The starting design is an 89-residue helical minibinder that rests its first and third helices against ADP-ribose pyrophosphatase YjhB, a NUDIX family enzyme from Sporolactobacillus. All structures and binding effects described here are computed, not measured.

Target sequence: MGYVQDLRRKLGHDPVMLVGAVAIIHDGNGAVLLQKRKFPIGSWGLPGGLMELGESAEQTAIREVREETGLTVSGLQLFQVYSGTKTPSVADNGDQYYPVTIAYVTDTFEGKWKIDPEESETFEFRKQHELPKLILKNQRKIIDDYFNCQNKK

Starting binder sequence: SFDDFKRRLKAALEEDDPVTAIRAMIRYLREAINAGGGGGGVSREELEYMLRAARSIINQLDEFSEEERRALEREVDELDRMLEEYRDQ

In silico complex, binder last:
């Protein structure tokens, strides 16, 4: 899919608004699946990625989870939409963007792990007290909101 | 070695204060660039990768105040300039 690439060909590195989707995949036992990313070194985040043209946000979350983990998720429920970040995110090639991030929740996943070694070191289910300290910009709040919501139940 | 440093940095970023870890990363890179390959054993490509990683961490992590972020960005900019003059020895 080439929407972001096509946009960058026209605009270069200038800031743009991009829409992405992430999946809060939980194990039913208080843990959420986190990605330990290859870049930047030591960083963690939620599986997900940027929308392509003609794709729904739900389809984005499903596609990105499959690409990154080999798993198929289903039963996604909208959790929250995150927007209004104060500063741009900067990709490793210097591209600047302001994300609108749509977060989905599910406990339904199946298939065999096939982790993409170019993107991820590993995936781990982590409980709230086990959260890593180096979490990607704007994703720490999503994760914290999820756990805070669960704790009030 | 550089691989040993990477392993320790990864652990520090996961276990410790990310601000302290990124400062250690910047200090290591400064020392490696100043050594010019004579004592460091780190390739230019590895240094470029680590500088990109440092810039990404500084940009992407919410732990940095605006003032801290700007100061760290200036240090990385200085290292980028120094790396342009870097010579394998």
């Amino acid at each position: 899919m080439g929407y972001v690439q096509d946009l960058r060909r026209k605009l270069g590195h200038d800031p743009v608004m991009l829409v992405g989707a992430v999946a809060i995949i939980h194990d039913g036992n208080g843990a959420v699946l986190l990605q330990k990313r290859k870049f930047p070194i030591g960083s963690w985040g939620l599986p997900g990625g940027l929308m392509e043209l003609g794709e729904s946000a739900e389809q984005t979350a499903i596609r990105e989870v499959r690409e990154e983990t080999g798993l198929t998720v289903s039963g996604l429920q909208l959790f929250q939409v995150y927007s209004g970040t104060k500063t741009p995110s900067v990709a490793d090639n210097g591209d600047q963007y302001y994300p609108v991030t749509i977060a989905y929740v599910t406990d339904t996943f199946e298939g065999k792990w096939k982790i993409d070694p170019e993107e991820s070191e590993t995936f781990e289910f982590r409980k709230q007290h086990e959260l890593p300290k180096l979490i990607l910009k704007n994703q720490r709040k999503i994760i914290d909101d999820y756990f805070n919501c669960q704790n009030k139940k | 070695s550089f691989d040993d440093f990477k392993r320790r940095l990864k652990a520090a970023l996961e276990e410790d204060d990310p601000v302290t870890a990124i400062r250690a990363m910047i200090r290591y890179l400064r020392e490696a660039i100043n050594a010019g390959g004579g004592g460091g054993g780190v390739s230019r490509e590895e240094l470029e990768y680590m500088l990109r990683a440092a810039r990404s961490i500084i940009n992407q992590l919410d732990e940095f105040s605006e003032e801290e972020r700007r100061a760290l960005e200036r240090e990385v900019d200085e290292l980028d300039r120094m790396l342009e003059e870097y010579r394998d020895q």

Binder helix 1 covers target Ile41 and Leu134 and forms salt bridges with target Lys36 and Glu121. Helix 3 lies along target Phe39 and Pro40. Each round makes one or more swaps in the running best, which at first is this design.

## Round 1: positions 52 and 53

The swaps p.Arg52Val and p.Ala53Val replace two helix 3 residues that lie against target Phe39. Where they are made, predicted affinity is preserved, and the running best stays.

Val52 touches target Gly94, while Val53 only grazes target Phe39 and Ile41. These short, branched side chains seem to shift contacts without improving the fit.

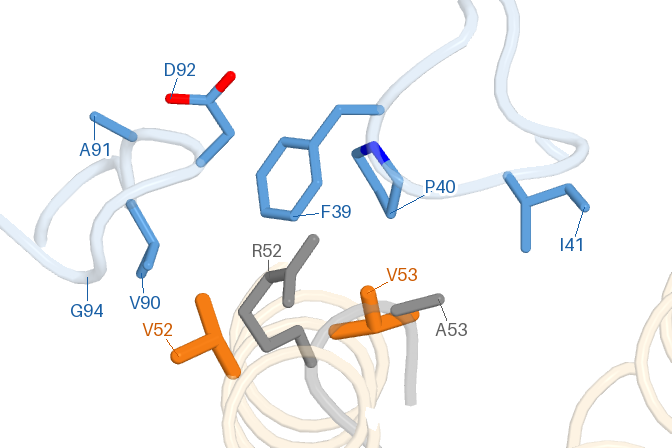
The swaps p.Arg52Val and p.Ala53Val near target Phe39, Ile41 and Gly94, with old side chains gray, new ones orange and target residues blue. Each close-up shows one of several predicted models, with close polar atoms joined by dashes; only those that persist from model to model count as bonds in the text.

## Round 2: position 14

In helix 1, p.Glu14Arg reverses the charge of a residue that pairs with target Lys36. The predicted change in binding is a decrease, so Glu14 stays.

The variant cannot be placed reliably on the target. Trading a salt bridge for two neighboring positive charges is the likely cause.

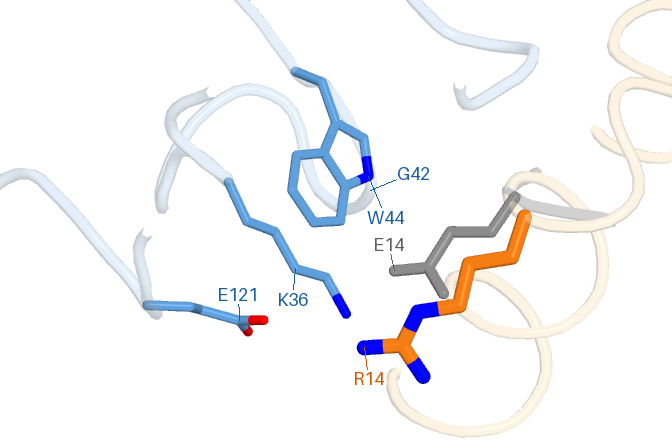
The p.Glu14Arg variant laid onto the earlier pose, near target Lys36, Trp44 and Glu121.

## Round 3: positions 10 and 16

Here p.Lys10Leu replaces a helix 1 lysine that touches target Ile41 and pairs with target Glu121, while p.Asp16Ala trims a loop residue grazing target Lys133. The pair is likely beneficial for binding and is carried forward.

Leu10 keeps the Ile41 contact without the salt bridge, Ala16 remains marginal, and binder Asp62 gains a salt bridge with target Lys137. Leucine may suit its nonpolar neighbor, but either swap could be responsible.

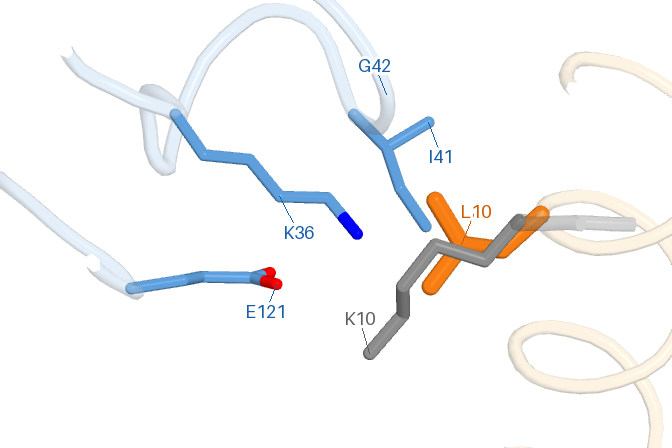
The swap p.Lys10Leu beside target Ile41 and Glu121.

## Round 4: positions 53 and 57

In helix 3, p.Ala53Gln and p.Ile57Leu change residues touching target Phe39 and Pro40, respectively. In this variant, the binder's modelled hold is stronger, and both swaps are kept.

Gln53 spans target Phe39 through Ile41 and hydrogen-bonds to the Ile41 backbone, while Leu57 touches target Pro40 and Leu134. Together these gains appear to outweigh the contacts that binder Tyr49 and Arg52 lose.

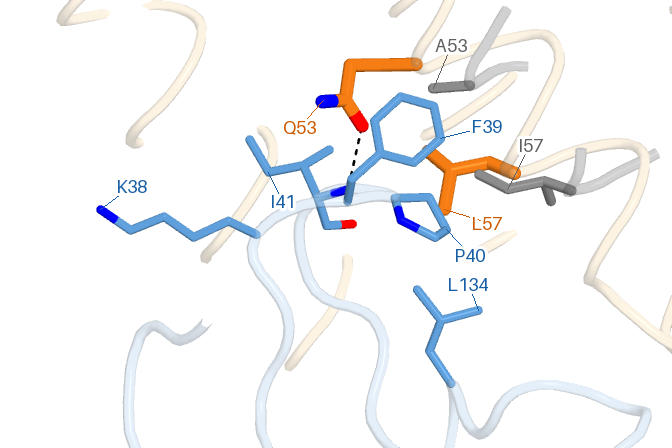
The swaps p.Ala53Gln and p.Ile57Leu with target Phe39, Pro40, Ile41 and Leu134.

## Round 5: positions 52, 53 and 57

The swaps p.Gln53Arg and p.Leu57Phe enlarge the two residues just placed against target Pro40, while p.Arg52Asp changes one that skims target Phe39 and Asp92. Relative to the running best, the variant is predicted to bind far worse and is dropped.

No dependable pose emerges. The larger side chains may crowd the target loop, though the three effects cannot be separated.

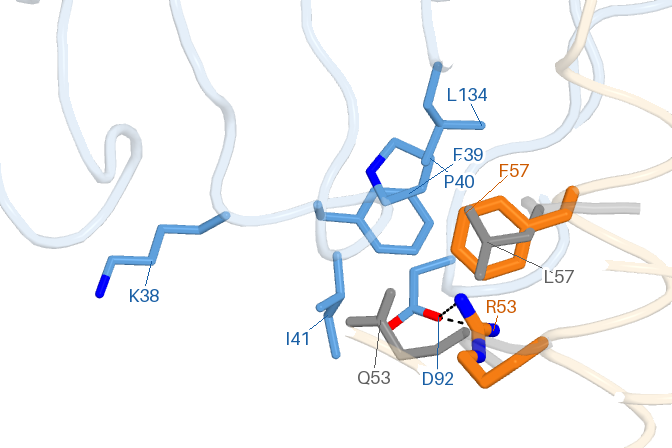
The swaps p.Gln53Arg and p.Leu57Phe with target Phe39, Pro40, Ile41 and Leu134.

## Round 6: positions 13 and 53

In helix 1, p.Leu13Lys alters a contact with target Leu134, while p.Gln53Tyr replaces the glutamine bonded to target Ile41. With these swaps, predicted affinity falls steeply, and neither is kept.

The binder's placement is again uncertain. A charge against a nonpolar patch could be costly, as could a rigid ring in place of a flexible amide side chain.

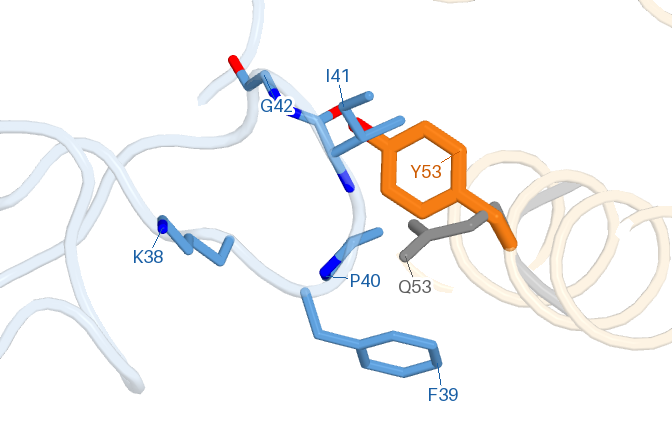
The swap p.Gln53Tyr, with the variant laid onto the earlier pose, near target Lys38 through Gly42.

## Round 7: positions 56 and 63

The swap p.Ser56Ala removes a hydroxyl from a helix 3 residue against target Phe39 and Pro40, and p.Glu63Val changes a loop residue brushing target Lys133 and Arg140. The computed change in binding is an increase, so both join the running best.

Ala56 keeps both contacts, and Val63 only brushes Lys133. Alanine favors helices and may suit the two nonpolar rings better than serine, but its share of the gain is unknown.

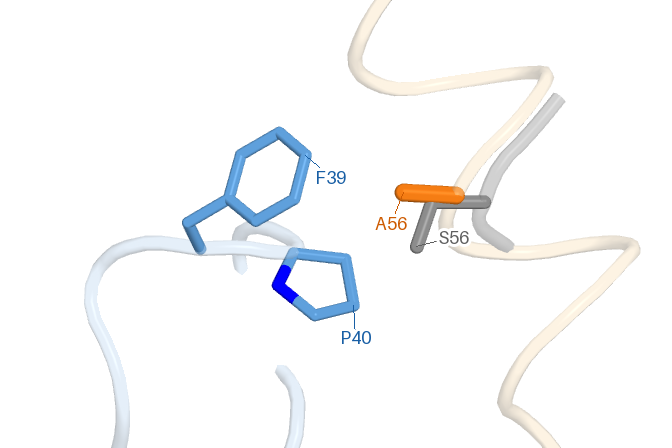
The swap p.Ser56Ala beside target Phe39 and Pro40.

## Round 8: positions 10 and 60

Here p.Leu10Lys restores lysine beside target Ile41. In helix 3, p.Gln60Glu changes a residue that touches target Pro40 and hydrogen-bonds to the backbones of target Val90 and Lys137. The pair is expected to be neutral for binding and is not adopted.

Lys10 regains its salt bridge with target Glu121, and Glu60 keeps glutamine's contacts while adding target Ser89. The two effects may be small, or they may cancel.

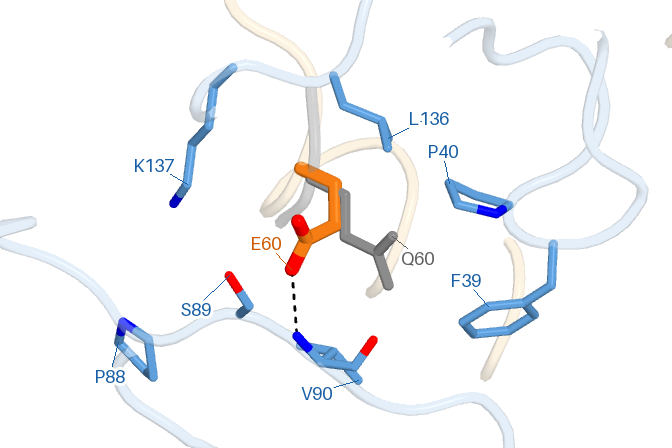
The swap p.Gln60Glu among target Pro40, Ser89, Val90 and Lys137.

## Round 9: positions 60 and 62

The swap p.Gln60Leu removes the side chain bonded to target Val90, while p.Asp62Lys reverses a loop charge resting on target Lys137. In this variant, the predicted hold is much weaker, and the running best stands.

Leu60 makes only glancing contacts, both hydrogen bonds at that position disappear, and Lys62 finds no lasting partner. Lost polar anchoring probably contributes, perhaps along with repulsion from Lys137.

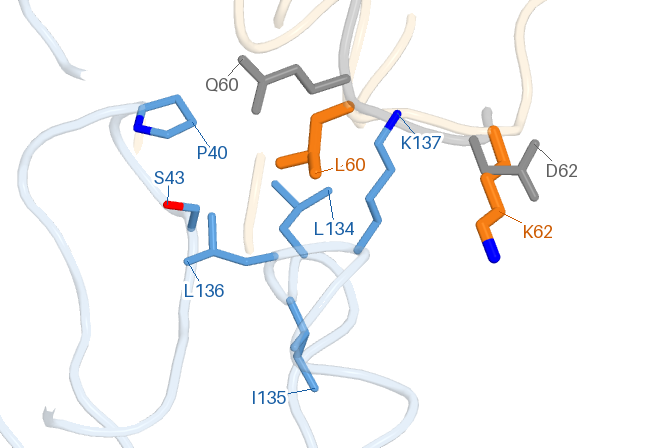
The swaps p.Gln60Leu and p.Asp62Lys, with the old binder laid onto the new pose, near target Pro40, Leu136 and Lys137.

## Round 10: positions 59 and 62

In helix 3, p.Asn59Leu changes a residue whose backbone bonds to target Lys137, and p.Asp62Arg replaces the aspartate against that lysine. The variant is predicted to bind about as well as the running best and is set aside.

Leu59 keeps the backbone bond and adds contacts with target Thr87, Pro88 and Val90. Arg62 still touches Lys137 and pairs with target Asp144, although nearby target Arg140 may offset the gain. A positive charge at 62 can evidently be tolerated, which points toward position 60 in round 9.

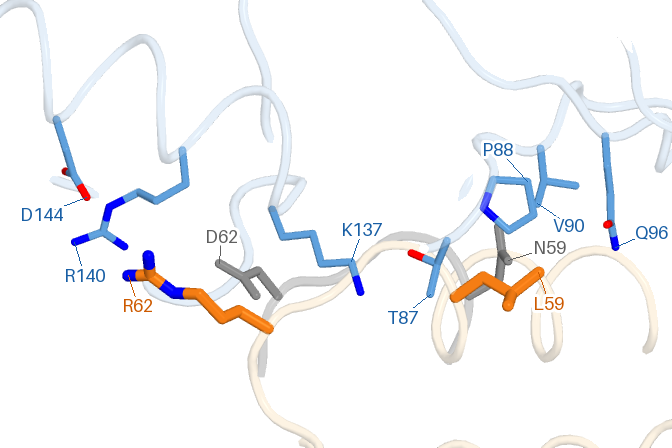
The swaps p.Asn59Leu and p.Asp62Arg with target Pro88, Val90, Lys137, Arg140 and Asp144.

## Round 11: positions 6, 24 and 60

Here p.Lys6Arg changes a helix 1 contact with target Ile41, p.Ala24Met enlarges a helix 2 residue off the interface, and p.Gln60Glu returns beside target Val90. Where all three are made, predicted affinity climbs, and they are carried forward.

Arg6 retains Ile41 and pairs with target Glu121, despite approaching target Lys38. Glu60 again adds target Ser89, and Met24 stays off the interface. The new salt bridge is a plausible contributor, but no swap is isolated.

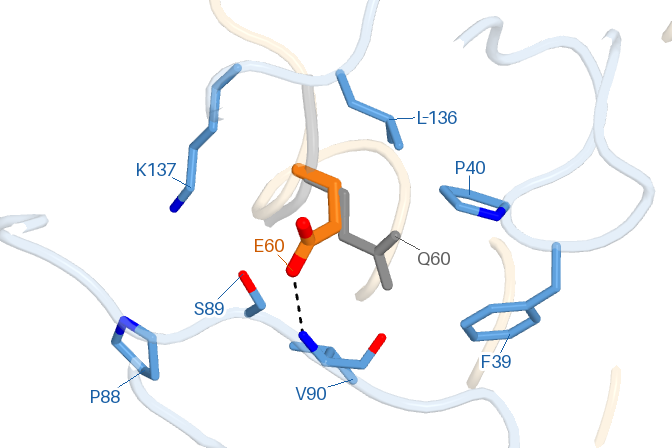
The swap p.Gln60Glu near target Pro40, Ser89, Val90 and Lys137.

## Round 12: positions 10, 61 and 62

The swaps p.Leu10Ile, in helix 1, and p.Leu61Ile and p.Asp62Glu, in the loop after helix 3, change contacts with target Ile41, Leu134 and Lys137, respectively. The predicted effect on binding is a decrease, so none is kept.

Each residue keeps its partner, although binder Val63 loses target Leu134. The contacts do little to explain the decline.

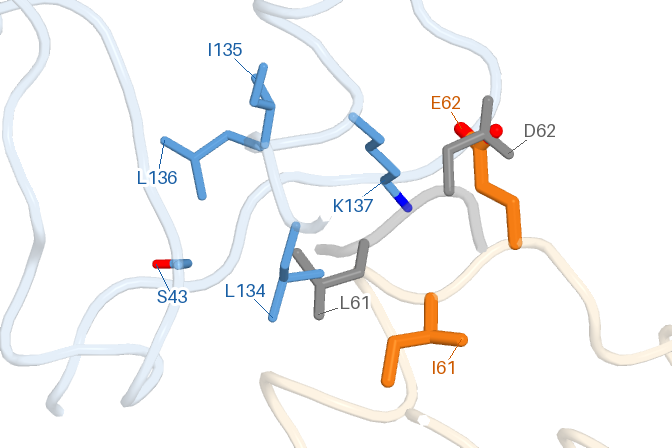
The swaps p.Leu61Ile and p.Asp62Glu beside target Leu134 and Lys137.

## Round 13: position 75

The swap p.Glu75Gly removes a helix 4 side chain with no regular target partner. It is expected to be neutral for binding, and Glu75 stays.

Gly75 also lies off the interface, which probably explains the tolerance. Binder Arg52 loses its contact with target Asn93 at no apparent cost.

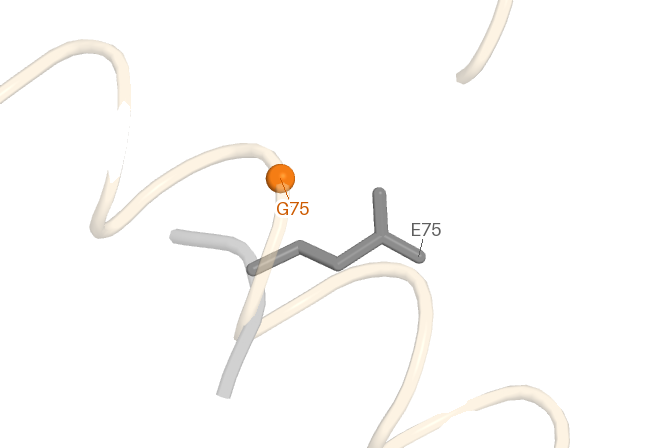
The swap p.Glu75Gly, with no target residue close enough to draw.

## Round 14: position 9

In helix 1, p.Leu9Ile moves the branch point of a side chain lying against target Ile41. In this variant, the modelled hold is stronger, and it becomes the running best.

Ile9 touches the same partner, while binder Arg52 and Val63 lose contacts. The gain belongs to this swap and may reflect a closer fit, though the contacts do not explain it.

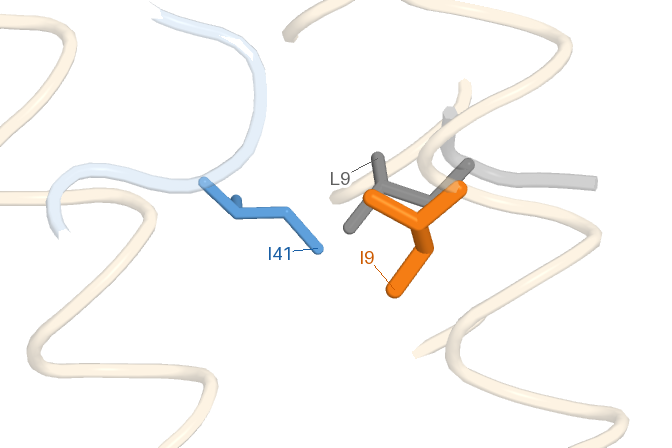
The swap p.Leu9Ile beside target Ile41.

## Round 15: positions 67 and 80

The swaps p.Glu67Ala and p.Asp80Glu alter helix 4 residues without lasting target contacts. The variant is predicted to bind about the same as the running best and is not adopted.

Binder Arg52 regains a hydrogen bond to the backbone of target Asp92. Neither new residue engages the target, which likely explains the outcome.

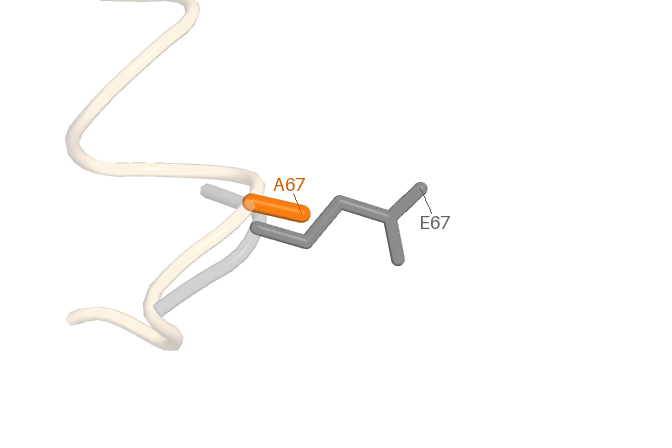
The swap p.Glu67Ala, with no target residue near enough to show.

## What the target favors

The best design comes from round 14 and is predicted to bind far better than the start, with a confidently modelled interface. It carries p.Lys6Arg, p.Leu9Ile, p.Lys10Leu, p.Asp16Ala, p.Ala24Met, p.Ala53Gln, p.Ser56Ala, p.Ile57Leu, p.Gln60Glu and p.Glu63Val.

Final binder sequence: SFDDFRRRILAALEEADPVTAIRMMIRYLREAINAGGGGGGVSREELEYMLRQARALINELDVFSEEERRALEREVDELDRMLEEYRDQ

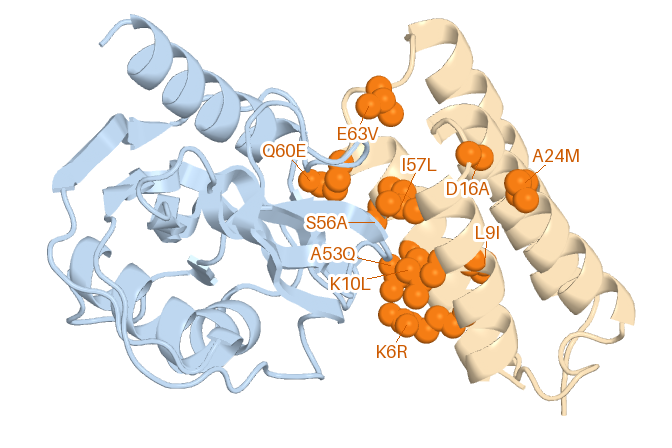
The final complex, with the target pale blue, the binder pale orange and side chains that differ from the start as orange spheres.

The predictions favor nonpolar cover over target Phe39, Pro40, Ile41 and Leu134. The binder supplies it with Ile9, leucines at 10, 13, 57 and 61, and a small alanine at 56.

They also favor polar side chains that reach the target's backbone: glutamine at binder position 53 for target Lys38 and Ile41, and glutamate or glutamine at 60 for target Val90. Nearby, binder Glu14 and Arg6 complement the charges of target Lys36 and Glu121.

The predictions argue against arginine at binder position 14. Less certainly, because the swaps come in groups, they disfavor lysine at 13, bulky residues at 53 and 57, leucine at 60, and the combination of Ile10, Ile61 and Glu62. The helix 4 swaps offer no predicted gain, and extra contacts alone do not ensure one.